Sequence changes in a two-helix minibinder against a stress-response A/B barrel domain protein from Legionellaceae

The target was a stress-response A/B barrel domain-containing protein from Legionellaceae, and the sequence used may be a single domain of it. The binder was a 74-residue minibinder. All structures and outcomes described here were computed with a prediction model; none was measured.

Target sequence: MINHVVVLKFKLNLAESDINSALNQLGNLQEIIPSIKNFSCGSNCSPEQLNKGFTHAFVMTFDDLKGRDLYLEHPEHKRIATEVLVPMLENGLESVVVIDYQSK

Starting binder sequence: SKKELKKLKRQAKRLAKRLNALSKQLQKLKKKLKKLKGGPGAGKVERKIKRVKEQMIDVFSEYYRVNREIRKYQ

Here is the predicted structure of the unmutated complex.
């Protein structure tokens, strides 16, 4: 199982409902990209103050690297990433951290 | 090579900056379109919005491709 973990720094003046709507558009890709096995997202609720200004995260899961690549290369993923998410981020792609790992 | 890896990293950084600049341009165009409310010039602004969106997808695709090449050095 592959876990695609994405941490995002959204602009400070955005309503939480607008951020949730944007992340839900990614989650809705499960309806058209069969390789997405699970999706979750949320705002930072860690008390440790180690988020480094990043405000939200989402996680997608895939059976393998091939399924993860099908998502990354999918036209609808690219459209949502560029037209919806990037404009909402504090500093474009510099406000995104991505780690993909295989579950042990 | 170390030289090719440095070139790829510079390219990725330029692409990320360009995507951010296009995103700002898109937001300005969307605001302009809203103010026009279908009046004179709205069609021209809509066509420019479409071109900017296409450019953003192209830049994002190239950014992803370049970073896949960078990963081969890891």

The site on the target was made up mainly of helical residues, running from Leu72 and Glu73 through His77, Lys78, Ala81, Thr82 and Glu83 to Val86 and Pro87, with Leu93 nearby and Asn91 and Gly92 in a loop. It therefore offered a nonpolar strip bordered by charged and polar groups. Two binder helices covered it. On helix 1, Leu19 packed on target Val86 and Leu93, Asn20 hydrogen-bonded to Asn91, and Ser23 and Gln27 lay on Pro87. On helix 2, Phe60 filled the middle of the site, Lys53 paired with Glu83, Met56 packed on Thr82, Ser61 hydrogen-bonded to Lys78, and Arg68 formed a salt bridge with Asp69. Each round changed one or two binder residues in the working design, meaning the best design found so far.

The first round tested Ser23 to Ala in the binder. Ser23, on helix 1, had rested its small polar side chain against target Pro87. The mutation was predicted to strengthen binding to the target, and it was carried into the working design. Ala23 touched both Val86 and Pro87, and binder Tyr64 gained a hydrogen bond to target Glu73. A small nonpolar side chain probably suits this nonpolar patch better than a hydroxyl does.

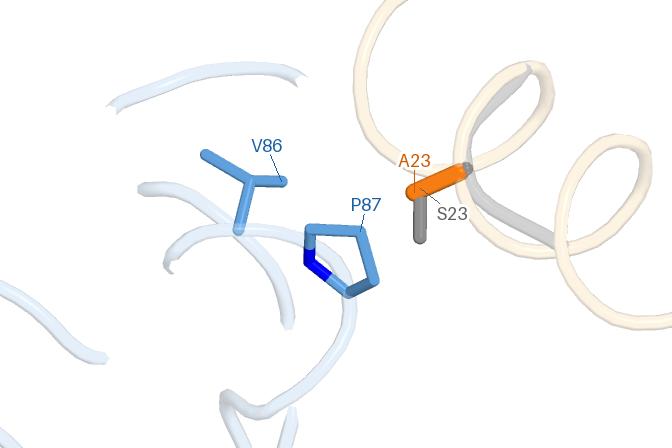
Close-up of Ser23 to Ala beside target Val86 and Pro87, with the old side chain in gray, the new one in orange and the target's residues in blue. Each close-up shows one of several predicted models, with close polar atoms joined by dashes; the description keeps to bonds found in a majority of the models.

The second round tested Gln27 to Tyr. Gln27 sat one helical turn along from position 23 and also packed on target Pro87. Taken on its own, the mutation appeared, by prediction, to disfavor binding strongly, and the working design was kept. Tyr27 held no lasting contact with the target. The large aromatic ring may simply be too bulky to settle here.

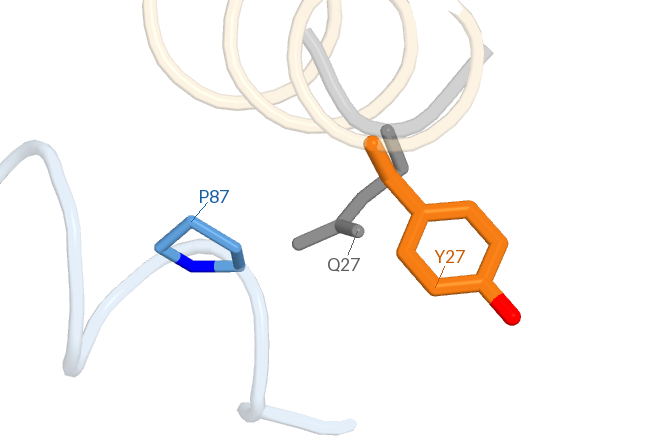
Close-up of Gln27 to Tyr, with target Pro87.

The third round combined Phe60 to Gln with Arg68 to Lys, both on helix 2. Phe60 had packed on target His77, Lys78, Ala81 and Thr82, while Arg68 had formed a salt bridge with Asp69. With both mutations in place, predicted binding was far weaker than for the working design, which stayed unchanged. Neither new side chain could be placed with confidence. Exchanging a large aromatic group for a polar one may have cost the central packing, but this pair cannot show how much each mutation contributed.

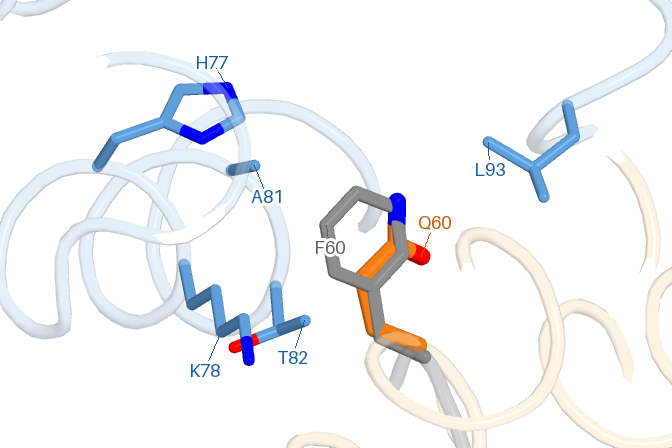
Close-up of Phe60 to Gln, with target His77, Lys78, Ala81, Thr82 and Leu93.

The fourth round tested Ser61 to Ala. Ser61, next to Phe60 on helix 2, had made a hydrogen bond to target Lys78. The mutation was predicted to render the binder much less potent, and it was not kept. Ala61 had only a marginal contact with Lys78, and binder Arg71 now lay close to target Arg68, which carries the same charge. The likeliest reason is the lost hydrogen bond, since alanine has no hydroxyl to replace it.

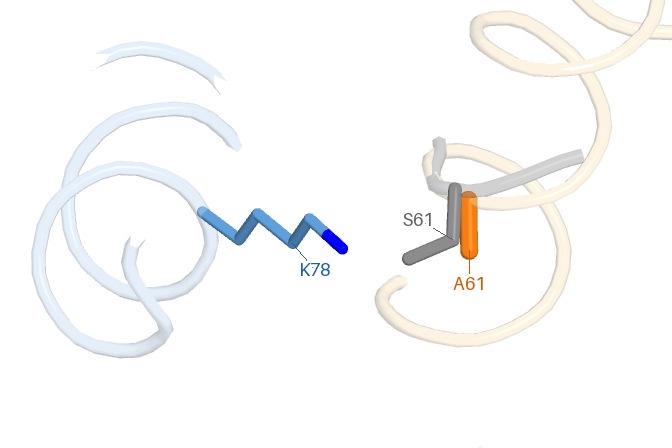
Close-up of Ser61 to Ala, with target Lys78.

The fifth round tested Lys53 to Tyr. Lys53, near the start of helix 2, had packed on target Glu83 and formed a salt bridge with it. With this mutation made, binding was predicted to be much poorer, so the working design stood. The position of Tyr53 was uncertain. Tyrosine carries no positive charge to answer the glutamate, which plausibly accounts for the loss.

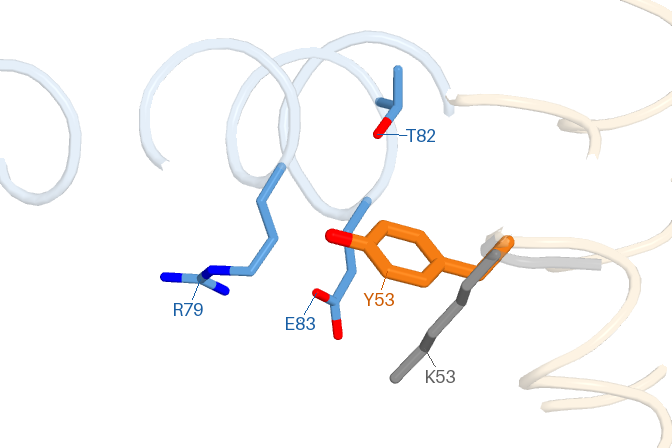
Close-up of Lys53 to Tyr, with target Arg79, Thr82 and Glu83.

The sixth round returned to the same residue with Lys53 to Asn, so the salt bridge to target Glu83 was again the contact at stake. The mutation was predicted to weaken binding to the target greatly, and it was set aside. Asn53 still packed on Glu83, but without a salt bridge. Elsewhere, Phe60 lost its contact with His77, and Tyr64 moved from Glu73 to His77. Contact with Glu83 without the opposite charge was apparently not enough.

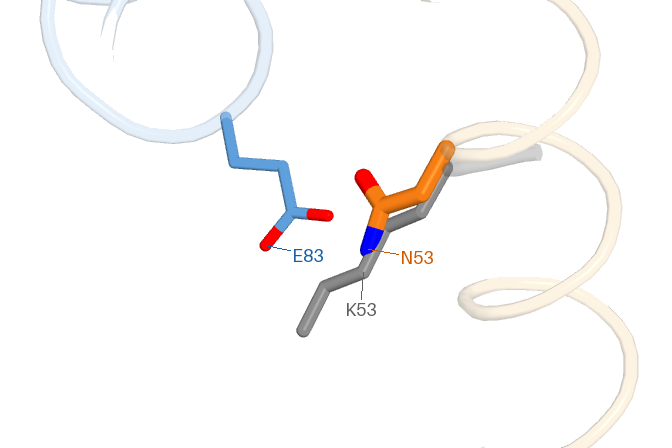
Close-up of Lys53 to Asn, with target Glu83.

The seventh round tested Phe60 to Asp, at the aromatic residue packed against target His77, Lys78, Ala81 and Thr82. Taken on its own, the mutation appeared, by prediction, to disfavor binding strongly. The working design did not change. Asp60 had no reliable position. A small charged group cannot replace the nonpolar packing of a phenyl ring, and that is the probable cause.

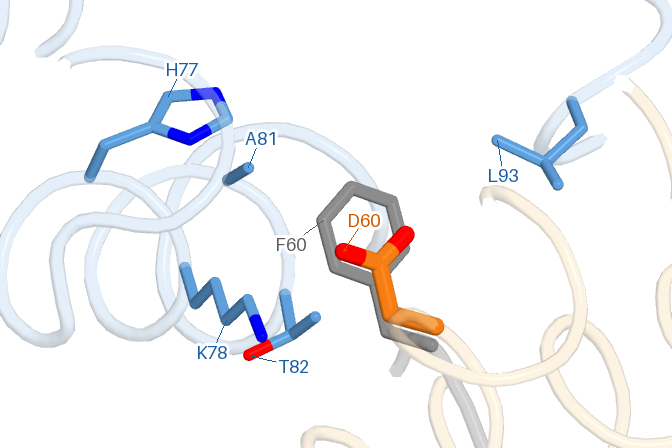
Close-up of Phe60 to Asp, with target His77, Lys78, Ala81, Thr82 and Leu93.

The eighth round tested Leu19 to Arg. Leu19, on helix 1, had packed on target Val86 and Leu93. With the mutation in place, predicted binding was far weaker than for the working design, which was retained. Arg19 was not placed with confidence. A long charged side chain is probably a poor partner for two nonpolar residues.

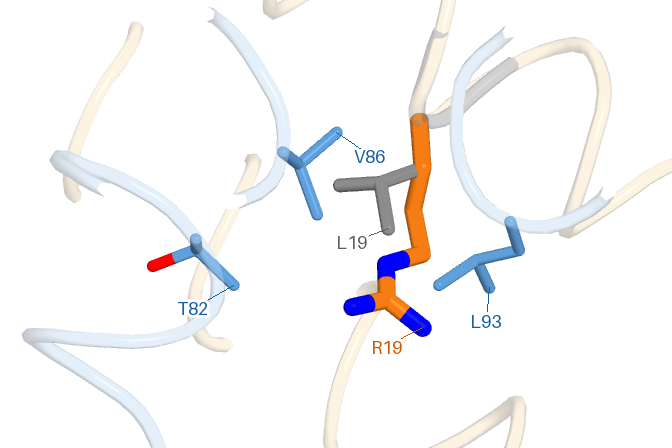
Close-up of Leu19 to Arg, laid onto the earlier design's pose, with target Thr82, Val86 and Leu93.

The ninth round tested Met56 to Asn. Met56, between Lys53 and Phe60 on helix 2, had packed on target Thr82. The mutation was predicted to render the binder much less potent, and it was dropped. No dependable placement was found for Asn56. The shorter, polar side chain probably gave up the nonpolar contact that methionine had supplied.

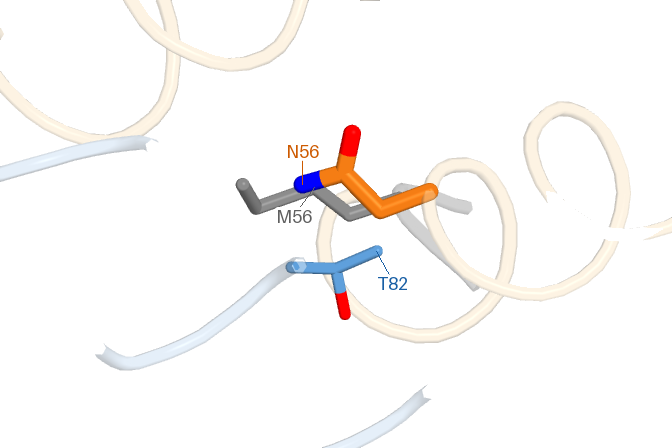
Close-up of Met56 to Asn, with target Thr82.

The tenth round tested Leu19 to Val, a milder change at the residue packed on target Val86 and Leu93. With this mutation made, binding was predicted to be poorer, by a plain margin rather than a large one, and the working design stayed as it was. Val19 kept both contacts. Around it, however, Asn20 exchanged its hydrogen bond to Asn91 for one to the backbone of Leu93, Phe60 lost His77, and Tyr64 lost its hydrogen bond to Glu73. The smaller side chain may fill the space less well.

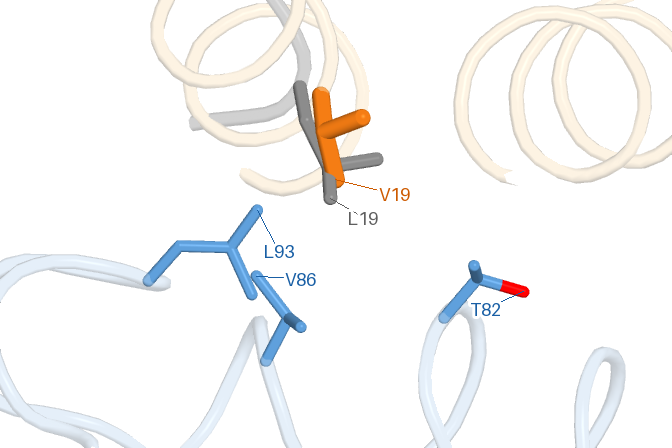
Close-up of Leu19 to Val, with target Thr82, Val86 and Leu93.

The eleventh round paired Ala23 to Lys with Arg68 to Phe. Ala23 had packed on target Val86 and Pro87, and Arg68 had formed its salt bridge with Asp69. Together the mutations were predicted to weaken binding to the target greatly, and neither was adopted. Both new side chains lacked a confident position. The pair put a charge against a nonpolar patch and removed one facing an aspartate; either could be responsible, and the round does not separate them.

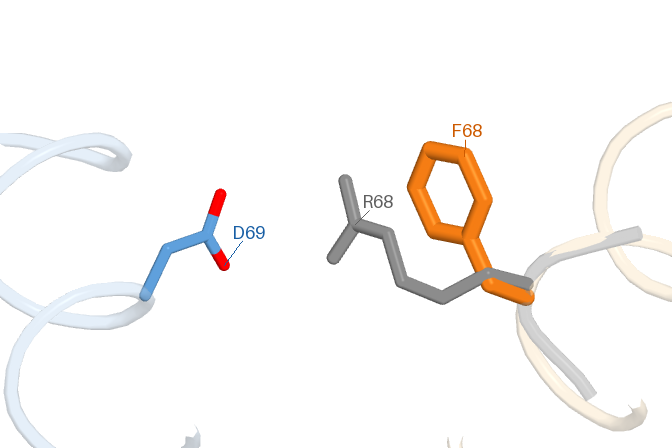
Close-up of Arg68 to Phe, laid onto the earlier design's pose, with target Asp69.

The twelfth round paired Asn20 to Gln with Lys53 to Glu. Asn20 had hydrogen-bonded to target Asn91 and packed on Gly92, while Lys53 had held its salt bridge with Glu83. Taken together, the mutations appeared, by prediction, to disfavor binding strongly, and the working design was kept. Gln20 preserved the hydrogen bond to Asn91, whereas Glu53 sat close to Glu83 with the same negative charge. That repulsion is a likely contributor, though the effect of Gln20 was not isolated.

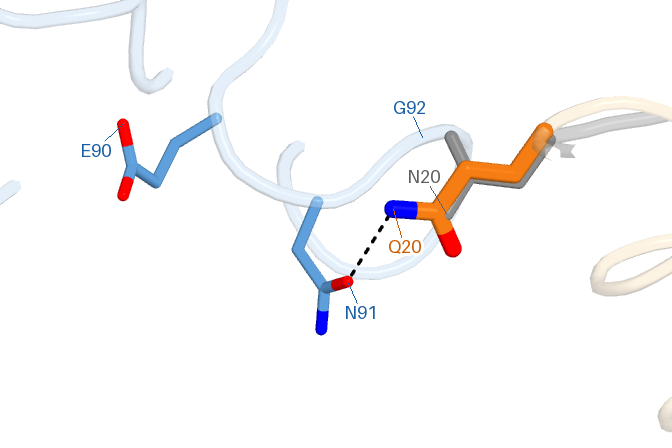
Close-up of Asn20 to Gln, with target Glu90, Asn91 and Gly92.

The thirteenth round paired Ile57 to His with Phe60 to Leu. Ile57 had made only slight contact with target Arg79 and Thr82, while Phe60 had packed on His77, Lys78, Ala81 and Thr82. With both in place, predicted binding was about the same as for the working design, and they were not carried forward. His57 packed on Arg79 and hydrogen-bonded to Glu83. Leu60 kept only Lys78 and Thr82, and Tyr64 shifted from Glu73 to His77 and Lys78. Contacts gained at one position may have offset those lost at the other.

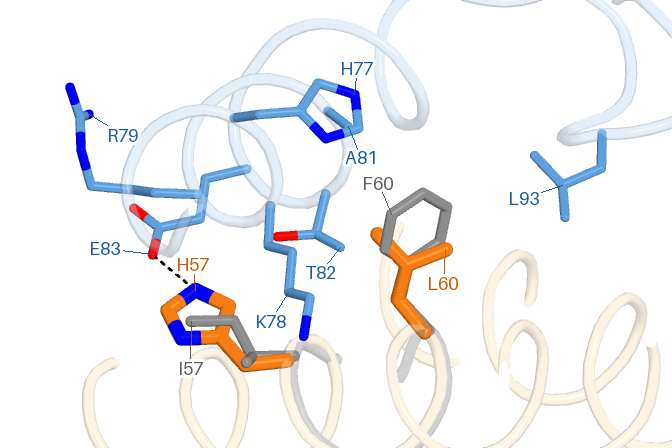
Close-up of Phe60 to Leu and Ile57 to His, with target His77, Lys78, Arg79, Ala81, Thr82, Glu83 and Leu93.

The fourteenth round tested Tyr64 to Gln. Tyr64, on helix 2, had packed on target Leu72 and Glu73 and hydrogen-bonded to Glu73. The mutation was predicted to render the binder more potent, and it joined the working design. Gln64 made a hydrogen bond to the backbone of Leu72 in place of the tyrosine's contacts. As the listed contacts became fewer, they do not fully explain the gain.

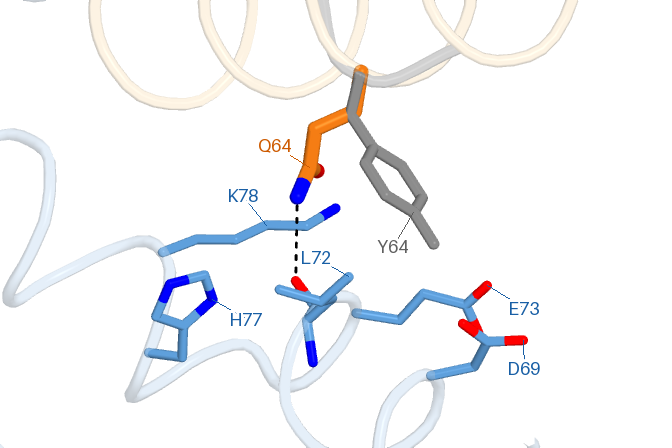
Close-up of Tyr64 to Gln, with target Asp69, Leu72, Glu73, His77 and Lys78.

The fifteenth round tested Ser61 to Thr, at the residue hydrogen-bonded to target Lys78. With this mutation made, binding was predicted to be comparable, and the working design kept its serine. Thr61 made the same hydrogen bond to Lys78. Threonine also carries a hydroxyl, which probably explains why little changed.

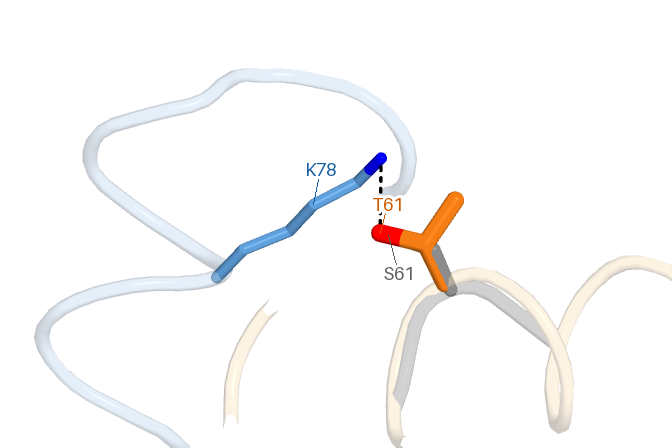
Close-up of Ser61 to Thr, with target Lys78.

The sixteenth round paired Gln27 to Asn with Lys30 to Arg, both on helix 1. Gln27 had packed on target Pro87, and Lys30 had only grazed Glu83. Together the mutations were predicted to strengthen binding to the target, and both entered the working design. Asn27 hydrogen-bonded to the backbone of Pro87, and Arg30 to the backbone of Glu83. These added polar contacts may account for the gain, but the share of each mutation is unknown.

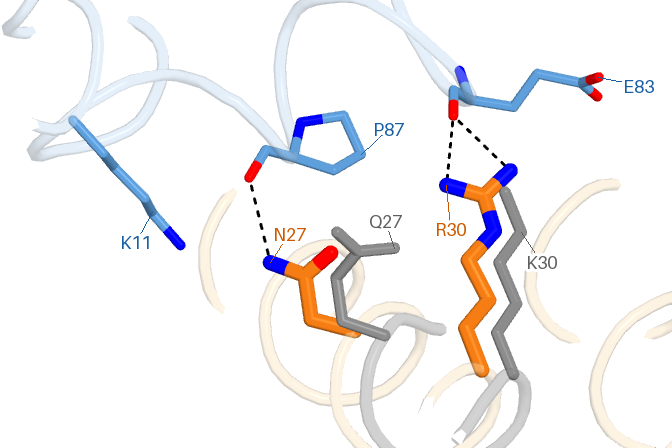
Close-up of Gln27 to Asn and Lys30 to Arg, with target Lys11, Glu83 and Pro87.

The working design after that round was the best overall. It carried Ser23 to Ala, Tyr64 to Gln, Gln27 to Asn and Lys30 to Arg, and its predicted binding was far stronger than that of the starting design.

Final binder sequence: SKKELKKLKRQAKRLAKRLNALAKQLNKLRKKLKKLKGGPGAGKVERKIKRVKEQMIDVFSEYQRVNREIRKYQ

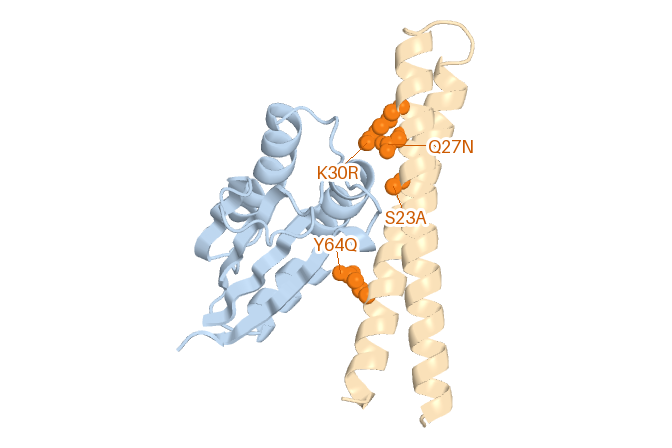
The whole final complex, with the target in pale blue, the binder in pale orange and the side chains that differ from the start shown as orange spheres.

The predictions favor a binder that places nonpolar side chains along the target's nonpolar strip and matches the charged and polar groups beside it. Position 19 needs a leucine against Val86 and Leu93; valine was poorer and arginine much poorer. Position 60 needs a nonpolar side chain over His77, Lys78, Ala81 and Thr82. Aspartate failed there in the predictions, while leucine was tolerated, though only alongside a second mutation. Position 56 favors methionine over asparagine against Thr82. Position 23 favors a small nonpolar alanine beside Val86 and Pro87.

Position 53 needs a positive charge facing Glu83, since neutral replacements were much poorer and a glutamate appeared in a pair that also did badly. Position 61 needs a hydroxyl for Lys78, from either serine or threonine. Hydrogen bonds to the target's backbone accompanied the gains at position 64 and at positions 27 and 30, the last two tested only together. A bulky tyrosine at position 27 is best avoided. Position 68 remains open: its changes were tried only in pairs, and its salt bridge with Asp69 was not among the contacts of the final design.